Target, the bacterial thiamine biosynthesis protein ThiS: MNNMNTAPQDTIQVNGHPVPLTEGLSVADAVADLTGRDITAAGRAADGRPLGIAVALDHAVVPRSRWSDTLLEANQTVEIVTAVQGG

Starting design, a 92-residue minibinder: SNLTLEDIKERLKEAIENIVSKEDAEESLVDEIEEMKEEGYSLSEILEFLKNEAEAILILLEKLKEKNSDVLKAIEAFKKAIKAIEEMKKEQ

A model of the two together, with the target as the first chain:
């Protein structure tokens, strides 16, 4: 009897939009997904171009050094802001 | 007066400490600047990175619906740090 086990997928909110949560998803993963940029473990773009990106998780700033080891949990709210100038 | 990169680093560290721990501020800012120096980035490139980071954080803070005193202090400190960075870039 497994009909009672059909639970909705866990989600997070990213910039006000629901996004499916996969196991082990980090803040760095969310940044990479939103921006389309490859992000190193140190939180820098793999191409070496400086990032103007800031992140809040549940209304608290997540510093760049903590992006790769901050895992996302169901029902959390992620706000990602960019301030990249076109060159 | 002549601003230095150490002056900018100190102002940004103070700004960030309003909203994260001192340890996280050090790891996110000071270690990153030292790593960029070791990788051969110019002063101009480091200043542009720091400005872009500070501007993104400022935008994020101003979008928060509720602003406690620490957030308000951080907003003002980031504005001052950005202005100092811009002044230093003009002197380049």
């Amino acid at each position: 009897m497994n009909n009672m086990n059909t639970a909705p997928q866990d989600t997070i909110q990213v910039n006000g939009h629901p996004v499916p949560l996969t196991e082990g998803l980090s803040v760095a993963d969310a940044v990479a997904d939103l921006t389309g940029r490859d992000i190193t473990a140190a939180g820098r773009a793999a191409d070496g171009r400086p990032l103007g990106i800031a992140v809040a998780l549940d209304h608290a700033v997540v510093p760049r050094s903590r992006w790769s080891d901050t895992l996302l949990e169901a029902n959390q709210t992620v706000e990602i802001v960019t301030a990249v100038q076109g060159g | 007066s002549n601003l230095t990169l150490e002056d900018i680093k100190e102002r940004l560290k103070e700004a960030i400490e309003n909203i994260v721990s001192k340890e996280d501020a050090e790891e996110s800012l000071v270690d990153e600047i030292e790593e960029m120096k070791e990788e051969g980035y110019s002063l101009s490139e480091i200043l542009e990175f720091l400005k872009n980071e500070a501007e993104a954080i400022l935008i994020l803070l101003e979008k928060l619906k509720e602003k406690n005193s620490d957030v308000l202090k951080a907003i003002e400190a980031f504005k001052k740090a950005i202005k100092a960075i811009e002044e230093m870039k003009k002197e380049q």

The site spanned the target's strands at Ile53–Ala56 and Glu79–Thr82, neighboring loops, and a helical stretch at Arg64–Arg66. The binder faced it mainly with helices 2 and 3. All structures and changes in binding described here were computed, and none was measured. Each candidate was compared with its parent, the best design up to that point.

## Candidate 1

Glu35Asp/Glu53Gly/Ile59Pro was predicted to be strongly deleterious. In the parent, Glu35 and Glu53 formed salt bridges with target Arg44 and Arg64, and Ile59 lay against target Val81. The candidate could not be placed reliably, perhaps because glycine and proline destabilized helix 3.

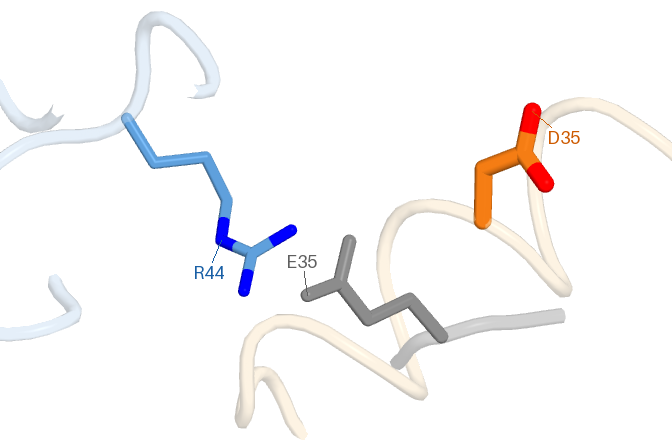
Glu35Asp overlaid on the parent's pose near target Arg44, with the old side chain gray, the new one orange and target residues blue. These views use one predicted model apiece and draw its polar contacts as dashes; a bond that most other predictions lack is treated as absent in the text.

## Candidate 2

Glu27Leu/Lys51Arg/Ala56Gln was expected to reduce affinity greatly. Positions 27 and 51 were peripheral, whereas binder Ala56 nestled against target Gly52, Ile53 and Ala54. Glutamine exchanged Ala54 for Val81, suggesting a poor fit for a longer, polar group.

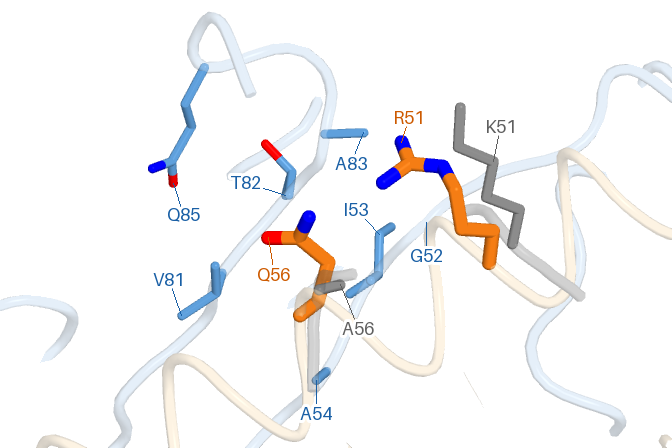
Ala56Gln and Lys51Arg near target Gly52–Ala54, Val81 and Gln85.

## Candidate 3

Ser28Asp/Asn52Ser/Glu53Met was predicted to be neutral, and the parent was retained. Methionine gave up the salt bridge to target Arg64, while Asp28 hydrogen-bonded to the backbone of Ser65 as well as Arg64. Gain and loss may have canceled. Position 52 remained marginal.

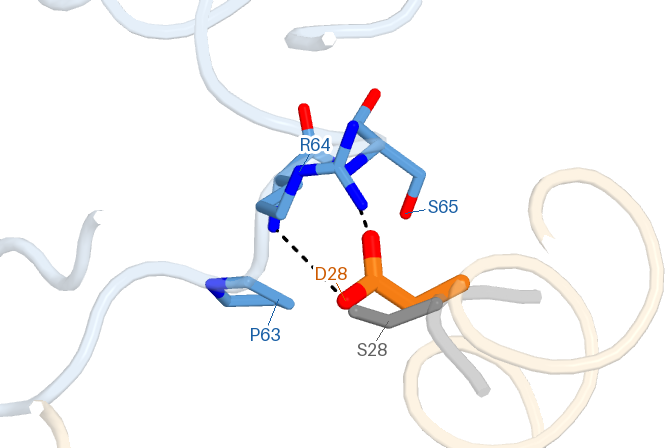
Ser28Asp beside target Pro63, Arg64 and Ser65.

## Candidate 4

Glu27Asp/Leu60Phe/Leu61Lys was computed to be highly unfavorable. No dependable complex emerged. Leu60, on helix 3, had covered target Ala54–Ala56, Glu79 and Val81, where a rigid ring may fit poorly. Lysine also introduced charge near hydrophobic target Val61.

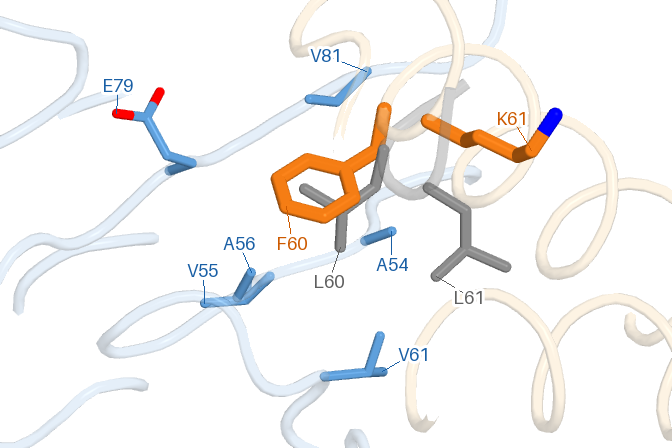
Leu60Phe and Leu61Lys near target Ala54–Ala56, Val61 and Val81.

## Candidate 5

Tyr41Lys/Phe49Tyr/Lys89Met was expected to enhance affinity and became the parent. Tyr49, on helix 3, preserved the ring contact with target Pro50 and added a hydrogen bond to Arg64, a plausible source of the gain. Loop residue 41 lost its hydrogen bond to the backbone of target Gly48, and position 89 remained outside the interface.

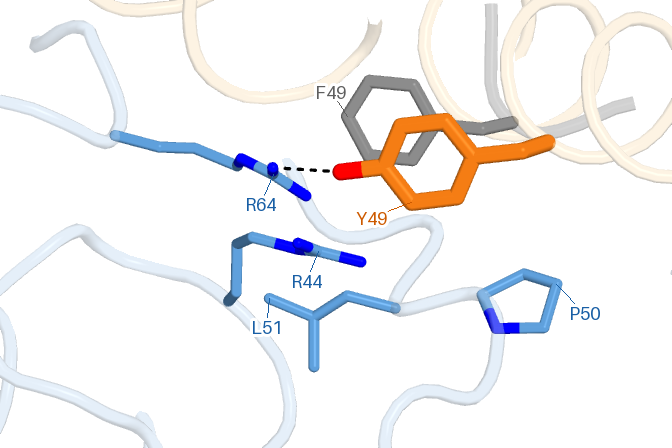
Phe49Tyr among target Arg44, Pro50, Leu51 and Arg64.

## Candidate 6

A large loss of affinity was predicted for Glu35Arg/Asn52Leu/Leu61Lys. Leu52 kept the contact with target Pro50 and added Gly52, but charge reversal at position 35 removed the salt bridge to Arg44. Binder Ile19, Val20 and Asp24 also lost contacts, suggesting that one edge had lifted.

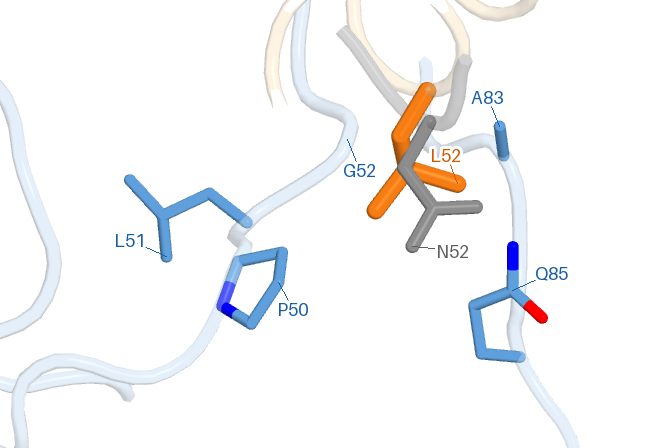
Asn52Leu near target Pro50, Gly52 and Gln85.

## Candidate 7

Glu32Arg/Ala56Phe/Lys67Leu was computed to be unfavorable. Glu32, on helix 2, had paired with target Arg64; arginine instead brought positive charge close to Arg44 and was probably repelled. Phe56 left target Ile53 and reached Val81–Ala83, while Tyr49 lost its hold on Pro50 and Arg64.

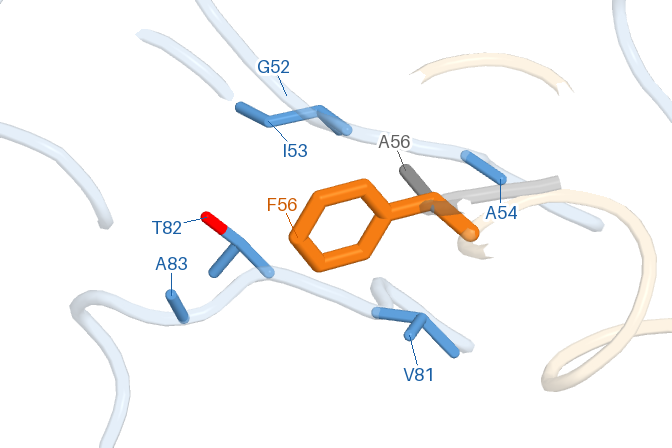
Ala56Phe between target Gly52–Ala54 and Val81–Ala83.

## Candidate 8

Asn52Gly/Leu60Phe/Asn68Arg was predicted to weaken binding sharply. Gly52 surrendered the contact with target Pro50. Phe60 reached target His59 but left Ala54 and Val55, as though the ring could not settle as closely as leucine. Position 68 stayed peripheral.

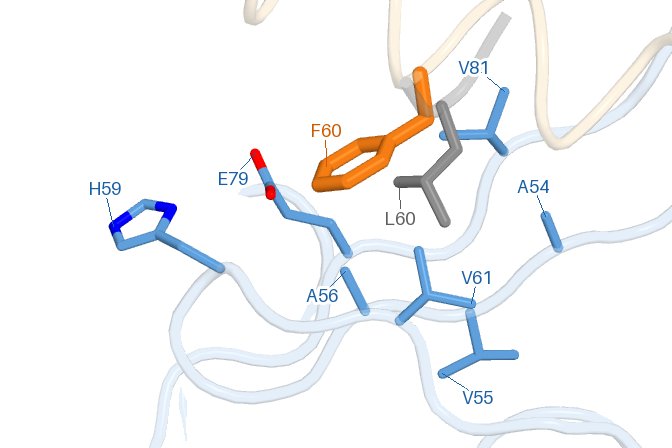
Leu60Phe near target Ala54–Ala56, His59 and Val81.

## Candidate 9

Ser28Ala/Lys67Leu/Asn68His was expected to reduce affinity. Alanine lost a faint contact with target Pro63–Ser65, Leu67 stayed against His59, and His68 hydrogen-bonded to the His59 backbone. Binder Glu39 lost its salt bridge to target Arg44, but the contacts offered no clear explanation.

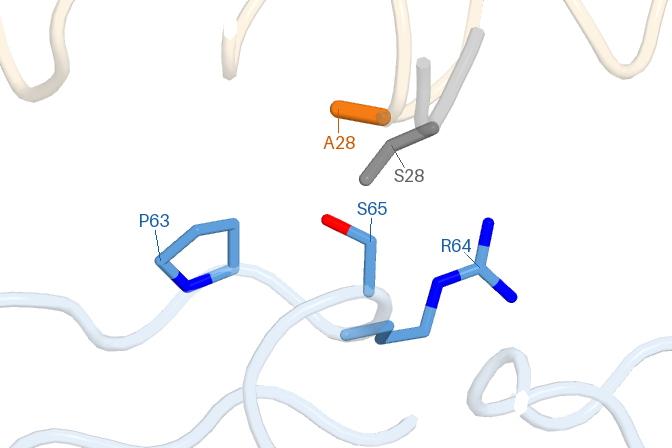
Ser28Ala beside target Pro63, Arg64 and Ser65.

## Candidate 10

Glu53Pro/Ala56Gly/Leu60Tyr was computed to be very unfavorable. Its binding mode was uncertain. The mutations removed the acid facing target Arg64, put two poor helix formers into helix 3, and enlarged the side chain facing the target's strands.

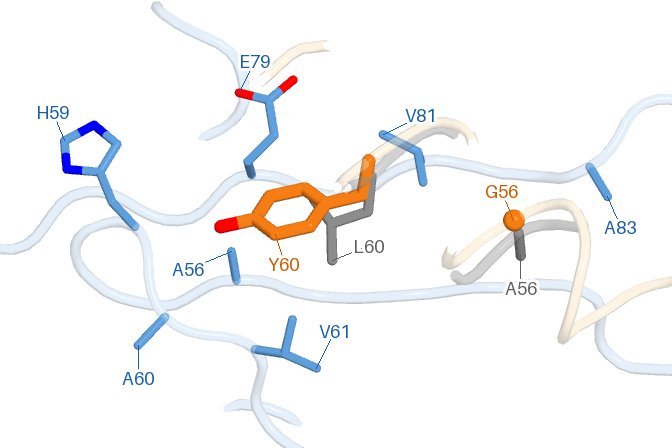
Leu60Tyr and Ala56Gly overlaid on the parent's pose near target Ala56, Val61 and Val81.

## Candidate 11

For Val20Arg/Glu39Leu/Glu53Thr, the predicted effect was severely deleterious. No trustworthy arrangement was found. Loop residue Val20 had rested on target Pro63, and the glutamates had paired with Arg44 and Arg64. Removing two acids while adding a base probably suited this positive surface poorly.

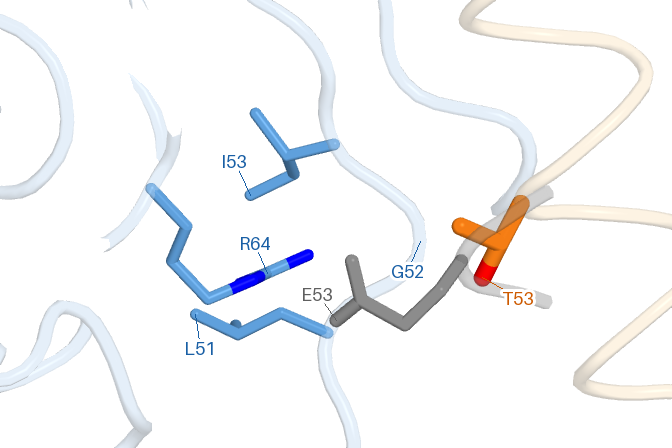
Glu53Thr near target Leu51–Ile53 and Arg64.

## Candidate 12

Glu53Pro/Ile57Thr/Lys63Arg was expected to lower affinity substantially. Arg63 maintained the salt bridge to target Glu79, and position 57 still only grazed Ala54. Pro53 could not pair with target Arg64 and may have distorted helix 3; binder Ile19, Val20 and Asp24 again lost contacts.

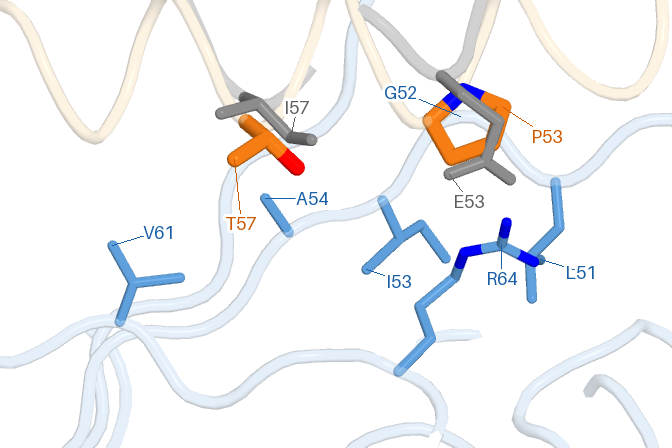
Glu53Pro and Ile57Thr near target Leu51–Ala54 and Arg64.

## Candidate 13

Glu32Lys/Lys41Arg/Leu60Val was predicted to be highly deleterious. The complex could not be modeled with confidence. Lysine replaced the acid between target Arg44 and Arg64, and valine may have been too short to cover the hydrophobic patch beneath Leu60.

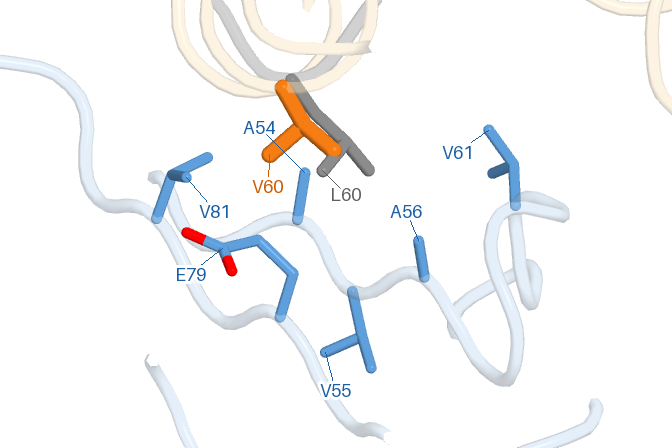
Leu60Val overlaid on the parent's pose near target Ala54–Ala56, Val61 and Val81.

## Candidate 14

Asn52Ile/Glu55Gln/Ile59Glu, all on helix 3, was predicted to be beneficial and was carried forward. Ile52 retained target Pro50 and added Gln85, Gln55 settled against Ala83, and Glu59 kept Ala83 while leaving Val81. Closer packing along this loop may have helped, although no mutation was tested alone.

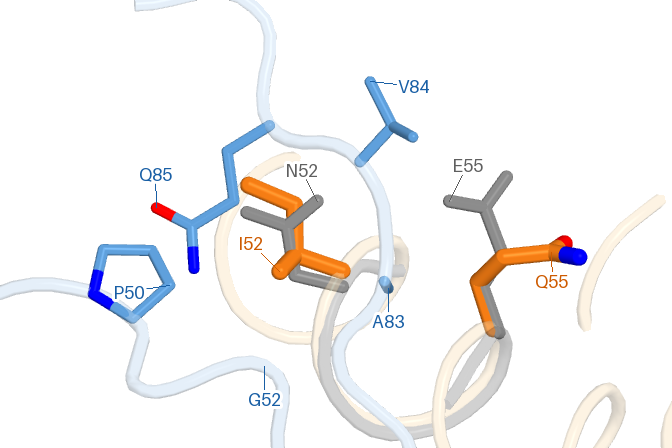
Asn52Ile and Glu55Gln near target Pro50, Ala83 and Gln85.

## Candidate 15

Glu32Asp/Glu53Thr/Glu59Lys was computed to be strongly unfavorable. Asp32 paired with both target Arg44 and Arg64, and Lys59 traded Ala83 for Val81 and the Thr82 backbone. The likelier cost was at position 53: glutamate had bound target Arg64 and the backbone of Leu51 and Gly52, whereas threonine made no lasting contact.

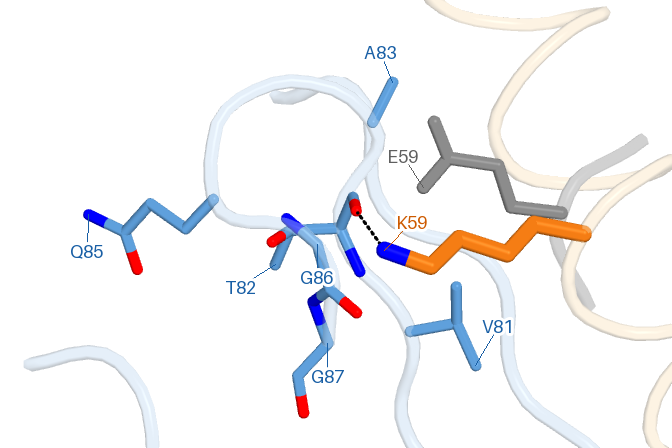
Glu59Lys near target Val81, Thr82 and Ala83.

## Candidate 16

Reduced affinity was expected for Ser28Leu/Glu32Asp/Glu53Asn. Leu28 gained contact with target Arg64, and Asp32 kept that salt bridge but left Arg44. Asn53 retained only the hydrogen bond to the backbone of target Gly52, so it appeared to replace just part of glutamate's function.

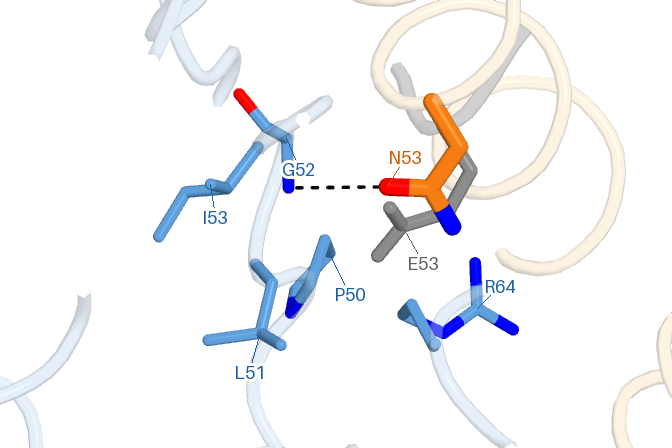
Glu53Asn near target Leu51, Gly52 and Arg64.

## Candidate 17

Glu32Ala/Gln55Met/Leu60His was predicted to be markedly deleterious. Alanine abolished a salt bridge to target Arg64, and Met55 only brushed Ala83. His60 lost target Ala54 and Val55, consistent with a polar ring fitting this hydrophobic patch poorly.

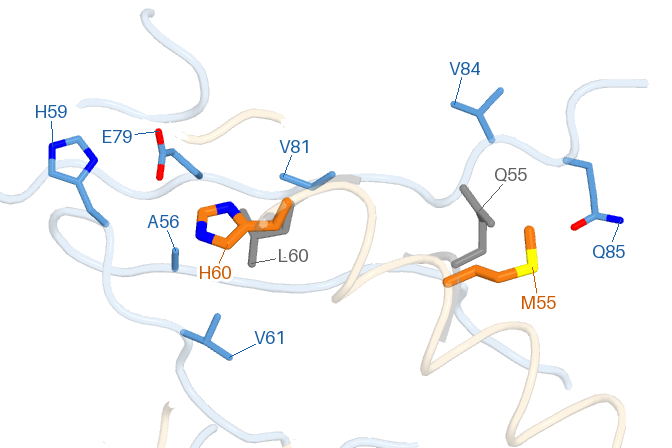
Leu60His and Gln55Met near target Ala56, Val81 and Val84.

## The resulting design

Candidate 14 was the best overall, with a confidently modeled interface and much stronger predicted binding than the starting design. It carried Tyr41Lys/Phe49Tyr/Asn52Ile/Glu55Gln/Ile59Glu/Lys89Met.

Final sequence: SNLTLEDIKERLKEAIENIVSKEDAEESLVDEIEEMKEEGKSLSEILEYLKIEAQAILELLEKLKEKNSDVLKAIEAFKKAIKAIEEMMKEQ

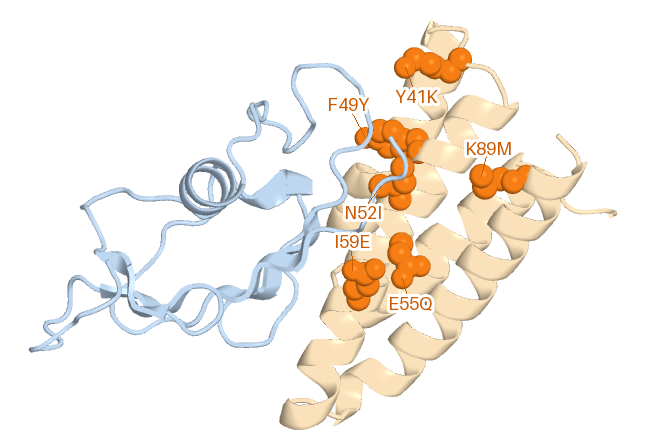
The final complex, with the target pale blue, the binder pale orange and side chains that differ from the start as orange spheres.

Because mutations came in groups, preferences at single positions remained inferences. The predictions favored a compact hydrophobic center on binder helix 3: alanine at 56 against target Gly52 and Ile53, and leucine at 60 over target Ala54–Ala56 and Val81. Every candidate that altered either position fared worse.

Beside this center, they favored glutamates at binder positions 32, 35 and 53, facing target Arg44 and Arg64. Loss of Glu53 was tolerated only in the candidate that also gained Asp28. At the rim, the preferred designs placed Tyr49 and Ile52 against target Pro50, Gln55 and Glu59 against Ala83, and Ile19 and Val20 against Val61 and Pro63. The predictions argued against positive charge facing the target's arginines, rings or a shorter side chain at 60, bulk at 56, and proline or glycine in helix 3.